# Editing an antibody against an Actinoplanes FHA domain-containing protein

Target, an FHA domain-containing protein from Actinoplanes: MNDQFRSPGGAPTTRPNPGATLRPIGTGESFELVVNEPLKLGRGSDNPKISRMLSPFTDVGREHALVILDNSGCVVVTDLDAANGTWVGGERMTSRSSRTVRLPAKLRLGKECFLTLVENPVGPVTDAS

Starting antibody Fv, numbered sequentially along each chain: VH: EVQLQESGPSLVKPSQTLSLTCSVTGDSLRYNAWSWIRKFPGNKLEYMGYIDYLGRAFYHPSLKSRISITRDTSKNQYYLQLNSVTTEDTATYYCARFGGAYWGQGTSVTVSS VL: DIVLTQSPATLSVTPGDSVSLSCRASQSIGEKLHWYQQKSHESPRLLIKYTDSLESGIPSRFSGSGSGTDFTLSINSVETEDFGMYFCQQSRYLPYTFGGGTKLEIK

All structures and changes in binding described here come from computation, not measurement.

## Trial 1

What happens on changing heavy-chain asparagine 32 to arginine, heavy-chain tyrosine 53 to arginine and light-chain tyrosine 50 to isoleucine?

Prediction: The variant badly underperforms the starting design, the first baseline, in silico. Originally, heavy-chain Asn32 hydrogen-bonds to target Lys40, heavy-chain Tyr53 packs against target Pro38, Leu66, Ile68 and Thr78, and light-chain Tyr50 rests on target Asn47 and Pro48. The variant has no reliable pose. Arginine plausibly suits neither a neighboring lysine nor a largely nonpolar patch, but the edits cannot be judged separately.

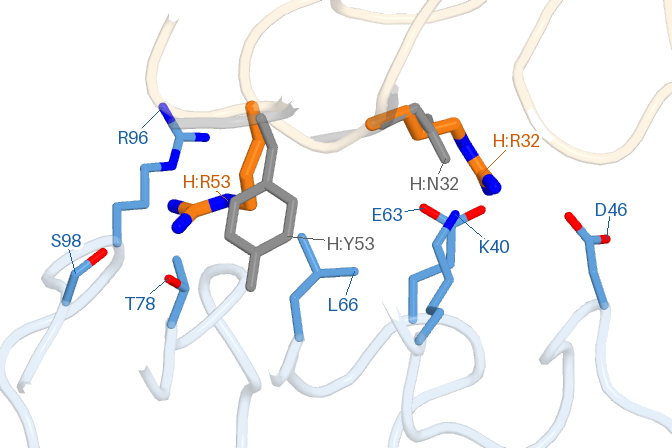
Heavy-chain tyrosine 53 to arginine and asparagine 32 to arginine, overlaid on the baseline pose near target Lys40, Leu66 and Thr78, with old side chains gray, new ones orange and target residues blue. Throughout, dashed lines are the polar contacts of just the one model drawn; the discussion ignores those that don't recur across predictions.

## Trial 2

How does the design respond to light-chain lysine 32 to isoleucine in CDR-L1, with light-chain lysine 49 to tyrosine in the framework?

Prediction: The modelled interaction gets much weaker. In the baseline, light-chain Lys32 touches target Val34 and forms a salt bridge with target Glu37, while light-chain Lys49 hydrogen-bonds to the backbone of target Asp46. The variant's placement is uncertain, but removing positive charge opposite acidic residues is a likely cost.

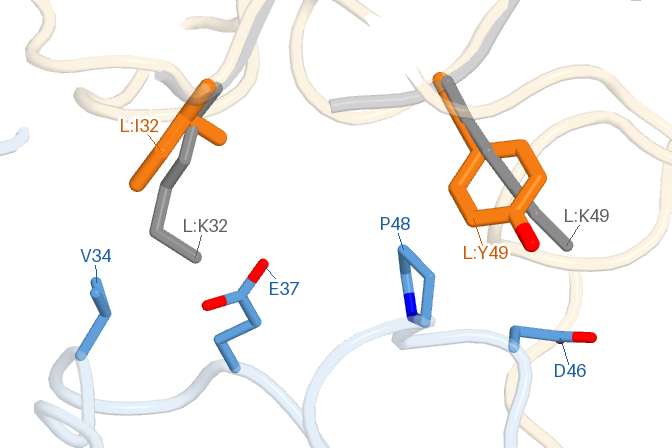
Light-chain lysine 49 to tyrosine and lysine 32 to isoleucine, overlaid on the baseline pose beside target Val34, Glu37 and Asp46.

## Trial 3

What follows from heavy-chain leucine 54 to arginine, light-chain serine 53 to aspartate and light-chain tyrosine 93 to glutamine?

Prediction: Together they are expected to hurt severely. Heavy-chain Leu54 normally lies against target Val76 and light-chain Ser53 against target Pro48, while light-chain Tyr93 has no lasting partner. Placing charges against nonpolar side chains may be the problem, though no trustworthy pose emerges to check this.

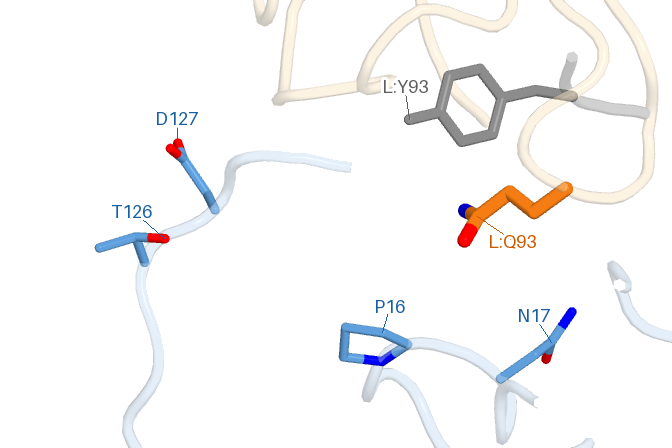
Light-chain tyrosine 93 to glutamine, shown with target Pro16, Asn17, Thr126 and Asp127.

## Trial 4

What is the effect of heavy-chain phenylalanine 58 to methionine with light-chain tyrosine 93 to valine?

Prediction: The pair is predicted to destabilize the complex. The flat ring of heavy-chain Phe58 covers target Asn36, and flexible methionine may be a poor substitute. The new contacts cannot be assigned with confidence, and the light-chain edit could also contribute.

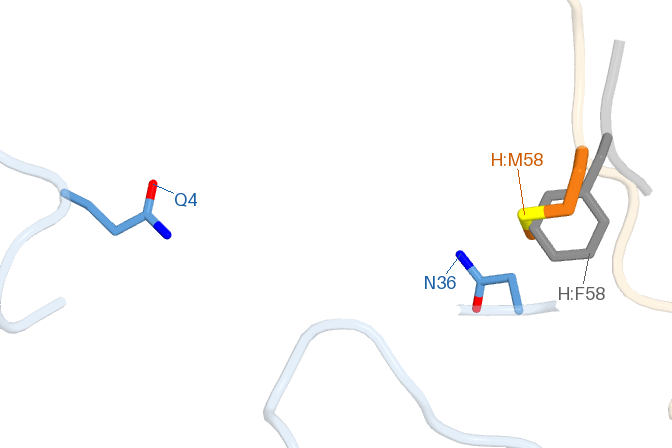
Heavy-chain phenylalanine 58 to methionine, shown with target Gln4 and Asn36.

## Trial 5

What does light-chain leucine 94 to lysine, in CDR-L3, do alone?

Prediction: It is expected to hurt greatly. Light-chain Leu94 makes no consistent contact with the target in the baseline, and the variant has no dependable pose, so the contacts do not explain the result.

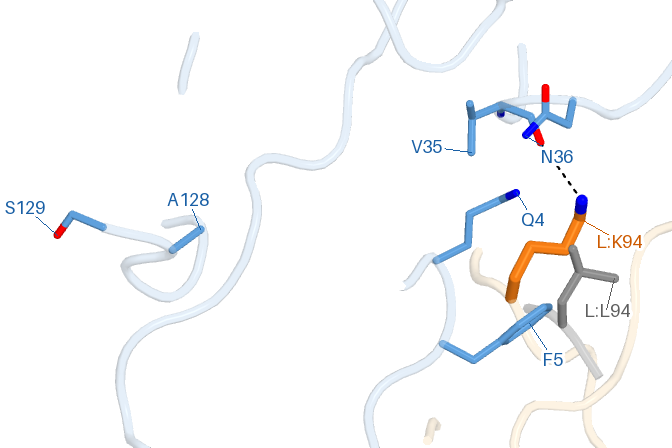
Light-chain leucine 94 to lysine, shown with target residues including Val35 and Asn36.

## Trial 6

How does heavy-chain tyrosine 31 to phenylalanine, in CDR-H1, fare?

Prediction: The modelled interaction becomes far weaker. Heavy-chain Tyr31 packs against target Leu80 and Arg96 and hydrogen-bonds to that arginine. Phenylalanine keeps the ring and lacks only the hydroxyl. Although the variant's pose is unresolved, this suggests that the hydroxyl's hydrogen bonding matters.

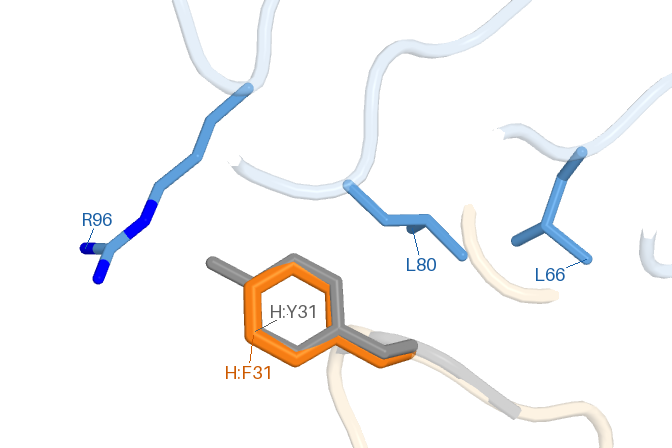
Heavy-chain tyrosine 31 to phenylalanine, shown with target Leu66, Leu80 and Arg96.

## Trial 7

What comes of heavy-chain tyrosine 50 to glycine, heavy-chain phenylalanine 98 to lysine and light-chain proline 95 to serine?

Prediction: This combination strongly underperforms in silico. In the baseline, heavy-chain Tyr50 hydrogen-bonds to the backbone of target Asn36, and heavy-chain Phe98 sits on target Glu37 and Pro38. Light-chain Pro95 makes no steady contact but may shape its loop. No convincing pose remains, perhaps because losing the rings hollows out the binding surface.

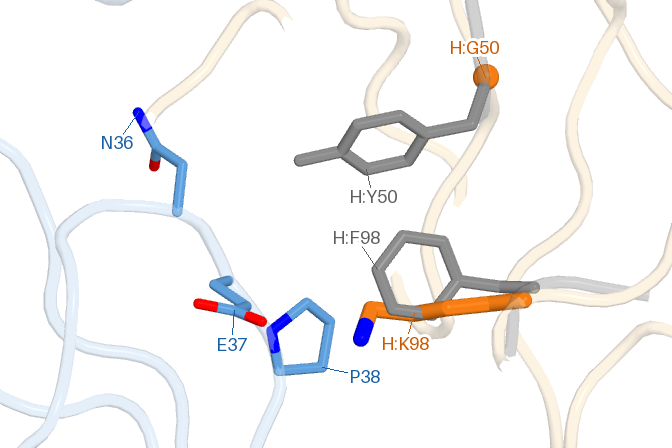
Heavy-chain phenylalanine 98 to lysine and tyrosine 50 to glycine, shown with target Asn36, Glu37 and Pro38.

## Trial 8

What about heavy-chain phenylalanine 98 to leucine, light-chain serine 53 to glycine and light-chain tyrosine 93 to arginine?

Prediction: These edits are predicted to destabilize the complex sharply. Leucine stays nonpolar but lacks the broad face that heavy-chain Phe98 offers target Glu37 and Pro38. Glycine removes the side chain touching target Pro48. Either loss could matter, as could the added charge, and the pose is too uncertain to decide. The starting design is still the baseline.

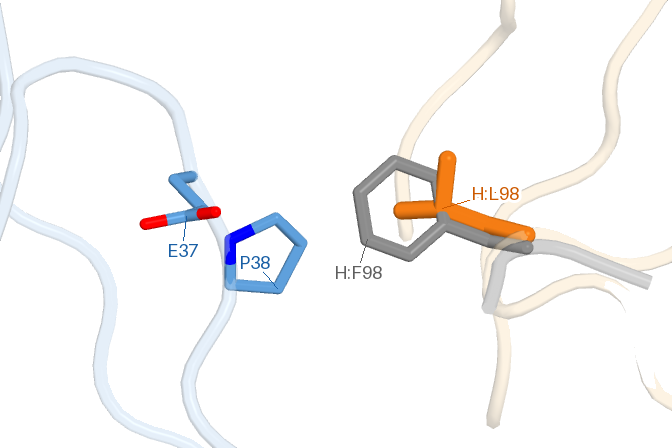
Heavy-chain phenylalanine 98 to leucine, shown with target Glu37 and Pro38.

## Trial 9

What does heavy-chain tyrosine 53 to histidine, in CDR-H2, do alone?

Prediction: The modelled interaction gets much stronger, and this variant becomes the baseline. Histidine keeps tyrosine's packing against target Leu66, Ile68 and Thr78, gives up target Pro38, and adds a hydrogen bond to Thr78. The pose shifts, and light-chain Lys32 leaves target Val34. A compact ring with polar nitrogens seems to suit a nonpolar patch that also presents a threonine hydroxyl.

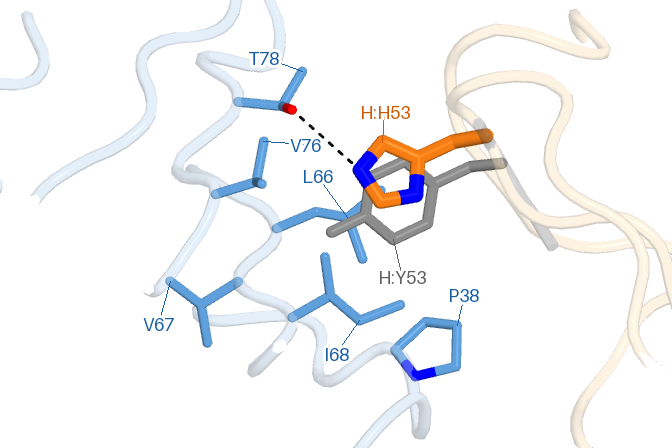
Heavy-chain tyrosine 53 to histidine, shown with target Pro38, Leu66, Ile68 and Thr78.

## Trial 10

How do heavy-chain tyrosine 59 to glutamate and light-chain lysine 32 to arginine affect the design?

Prediction: They are expected to help, and both enter the baseline. Light-chain Arg32 keeps the salt bridge with target Glu37, restores packing on target Val34 and hydrogen-bonds to the backbone of target Glu32. Its broad guanidinium group offers more hydrogen-bond donors than lysine. Heavy-chain Tyr59 only grazed target Phe5, and glutamate finds no regular partner.

As the pose shifts, heavy-chain Ala33 and Tyr50 meet target Pro38, heavy-chain Arg97 pairs with target Asp46, and heavy-chain Leu54 leaves target Val76. The new arginine offers the more visible explanation, but neither edit is tested alone.

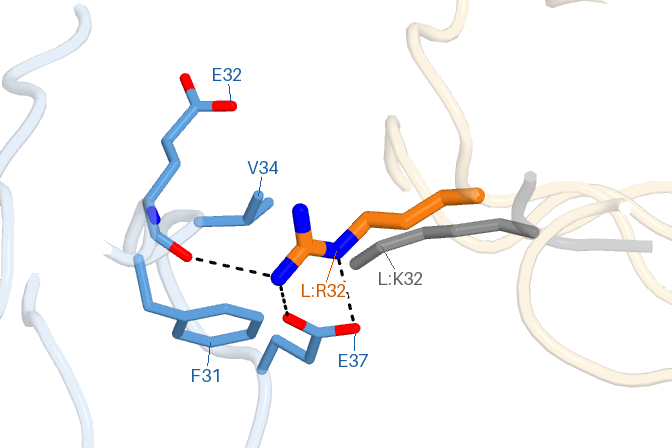
Light-chain lysine 32 to arginine, shown with target Glu32, Val34 and Glu37.

## Trial 11

What does light-chain leucine 94 to lysine do on the current baseline?

Prediction: It performs about the same in silico and is not kept. Light-chain Leu94 now packs against target Asn36, and lysine trades this for a hydrogen bond to the backbone of target Val35. The pose moves, separating heavy-chain Ala33 and Tyr50 from target Pro38 and heavy-chain His53 from target Ile68. Gains and losses may cancel. The contrast with trial 5 shows how much an edit depends on its surroundings.

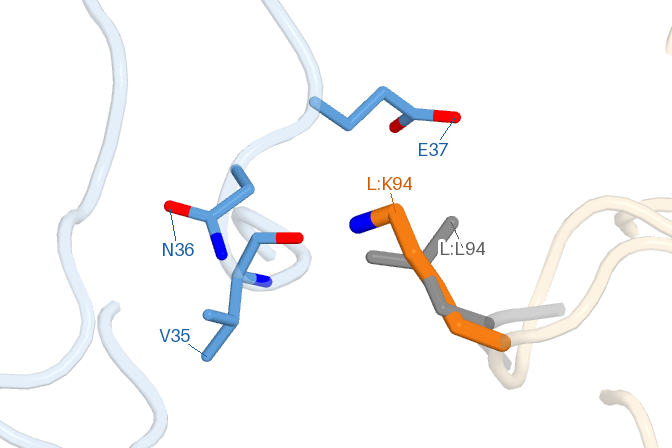
Light-chain leucine 94 to lysine, with the old binder overlaid on the new pose near target Val35, Asn36 and Glu37.

## Trial 12

What if light-chain leucine 94 to lysine is combined with heavy-chain aspartate 52 to threonine and light-chain tyrosine 96 to arginine?

Prediction: The set is predicted to stabilize the complex and is carried into the baseline. Light-chain Lys94 again exchanges target Asn36 for the Val35 backbone, and now also forms a salt bridge with target Glu37. Light-chain Arg96 pairs with the same glutamate, which tyrosine scarcely reached. Heavy-chain Thr52 packs against target Ile68 as aspartate did, but without a charge beside that nonpolar residue.

Heavy-chain Leu54 regains target Val76, while heavy-chain Tyr50 loses target Pro38. Light-chain Arg32 gives up target Glu37, and light-chain Arg92 leaves target Val34. Since the lysine alone made little difference, the gain probably needs one or both of the other edits.

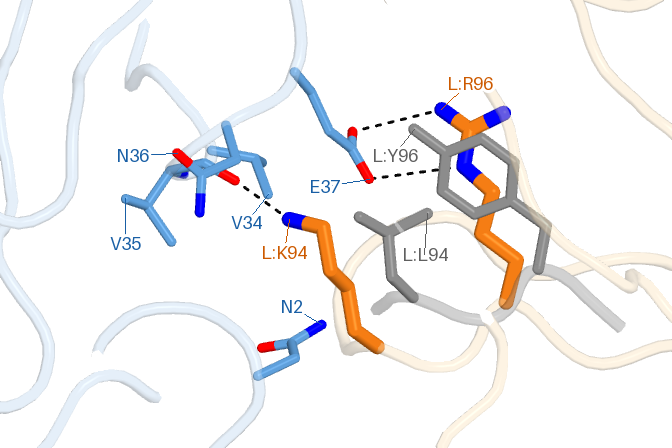
Light-chain leucine 94 to lysine and tyrosine 96 to arginine, shown with target Val35, Asn36 and Glu37.

## Trial 13

What results from heavy-chain histidine 53 to phenylalanine, heavy-chain phenylalanine 58 to tyrosine and light-chain arginine 32 to tyrosine?

Prediction: The variant underperforms the baseline by a wide margin in silico and is dropped. Heavy-chain Phe53 keeps target Leu66 and Thr78 and adds packing on Pro38 and Ile68, but cannot hydrogen-bond to Thr78. Heavy-chain Tyr58 adds a hydrogen bond to target Asn36. Light-chain Tyr32 preserves the contacts with target Glu32 and Val34, without arginine's charge. Losing the Thr78 bond fits trial 9, though less positive charge near the acidic loop could also be responsible.

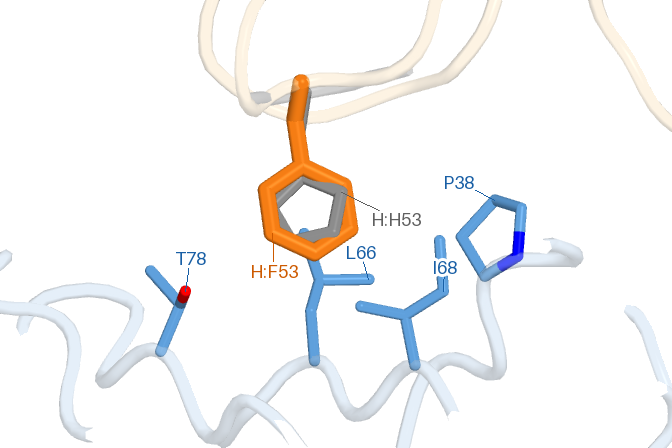
Heavy-chain histidine 53 to phenylalanine, shown with target Pro38, Leu66, Ile68 and Thr78.

## Trial 14

How does the design fare with heavy-chain arginine 97 to tryptophan and light-chain serine 28 to glutamate?

Prediction: The modelled interaction is essentially unchanged, so the baseline stays. Heavy-chain Arg97 forms a salt bridge with target Asp46 but lies near the like-charged target Lys40. Tryptophan removes both attraction and repulsion and packs against Asp46, possibly an even trade. Light-chain position 28 has no stable contact either way. Heavy-chain Tyr31 gains packing on target Arg96, while heavy-chain Phe98 loses target Pro38.

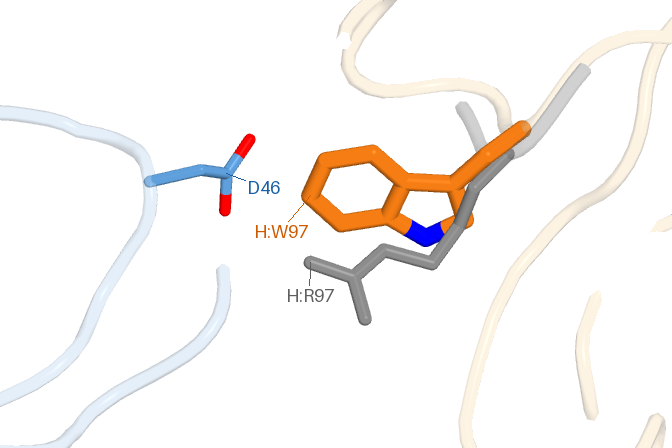
Heavy-chain arginine 97 to tryptophan, shown with target Asp46.

## What the target asks of a binder

The best design comes from trial 12. It has a confidently modelled interface and far outperforms the start in silico, carrying heavy-chain Thr52, His53 and Glu59 and light-chain Arg32, Lys94 and Arg96.

Final sequence: VH: EVQLQESGPSLVKPSQTLSLTCSVTGDSLRYNAWSWIRKFPGNKLEYMGYITHLGRAFEHPSLKSRISITRDTSKNQYYLQLNSVTTEDTATYYCARFGGAYWGQGTSVTVSS VL: DIVLTQSPATLSVTPGDSVSLSCRASQSIGERLHWYQQKSHESPRLLIKYTDSLESGIPSRFSGSGSGTDFTLSINSVETEDFGMYFCQQSRYKPRTFGGGTKLEIK

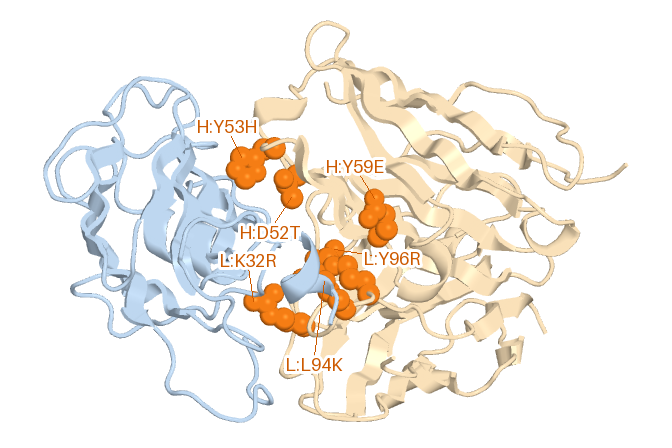
The final complex, with the target pale blue, the binder pale orange and side chains that differ from the start as orange spheres.

On the target strands bearing Leu66, Ile68, Val76 and Thr78, the predictions favor compact packing with a hydrogen bond to Thr78. Heavy-chain His53 is the best-supported gain, flanked by uncharged Thr52 and Leu54. They also favor keeping the hydroxyl of heavy-chain Tyr31, which bonds to target Arg96.

Along the target's acidic loop from Glu32 to Glu37, they favor positive hydrogen-bond donors: light-chain Arg32 for the Glu32 backbone, and light-chain Lys94 and Arg96 for Glu37. Heavy-chain Tyr50, Phe58 and Phe98 supply rings around target Asn36 to Pro38, and light-chain Tyr50 and Ser53 cover target Pro48. Evidence for these positions comes mostly from combined edits.

The predictions argue against stripping those rings, placing charges against nonpolar target residues, or trading the Thr78 hydrogen bond for more packing.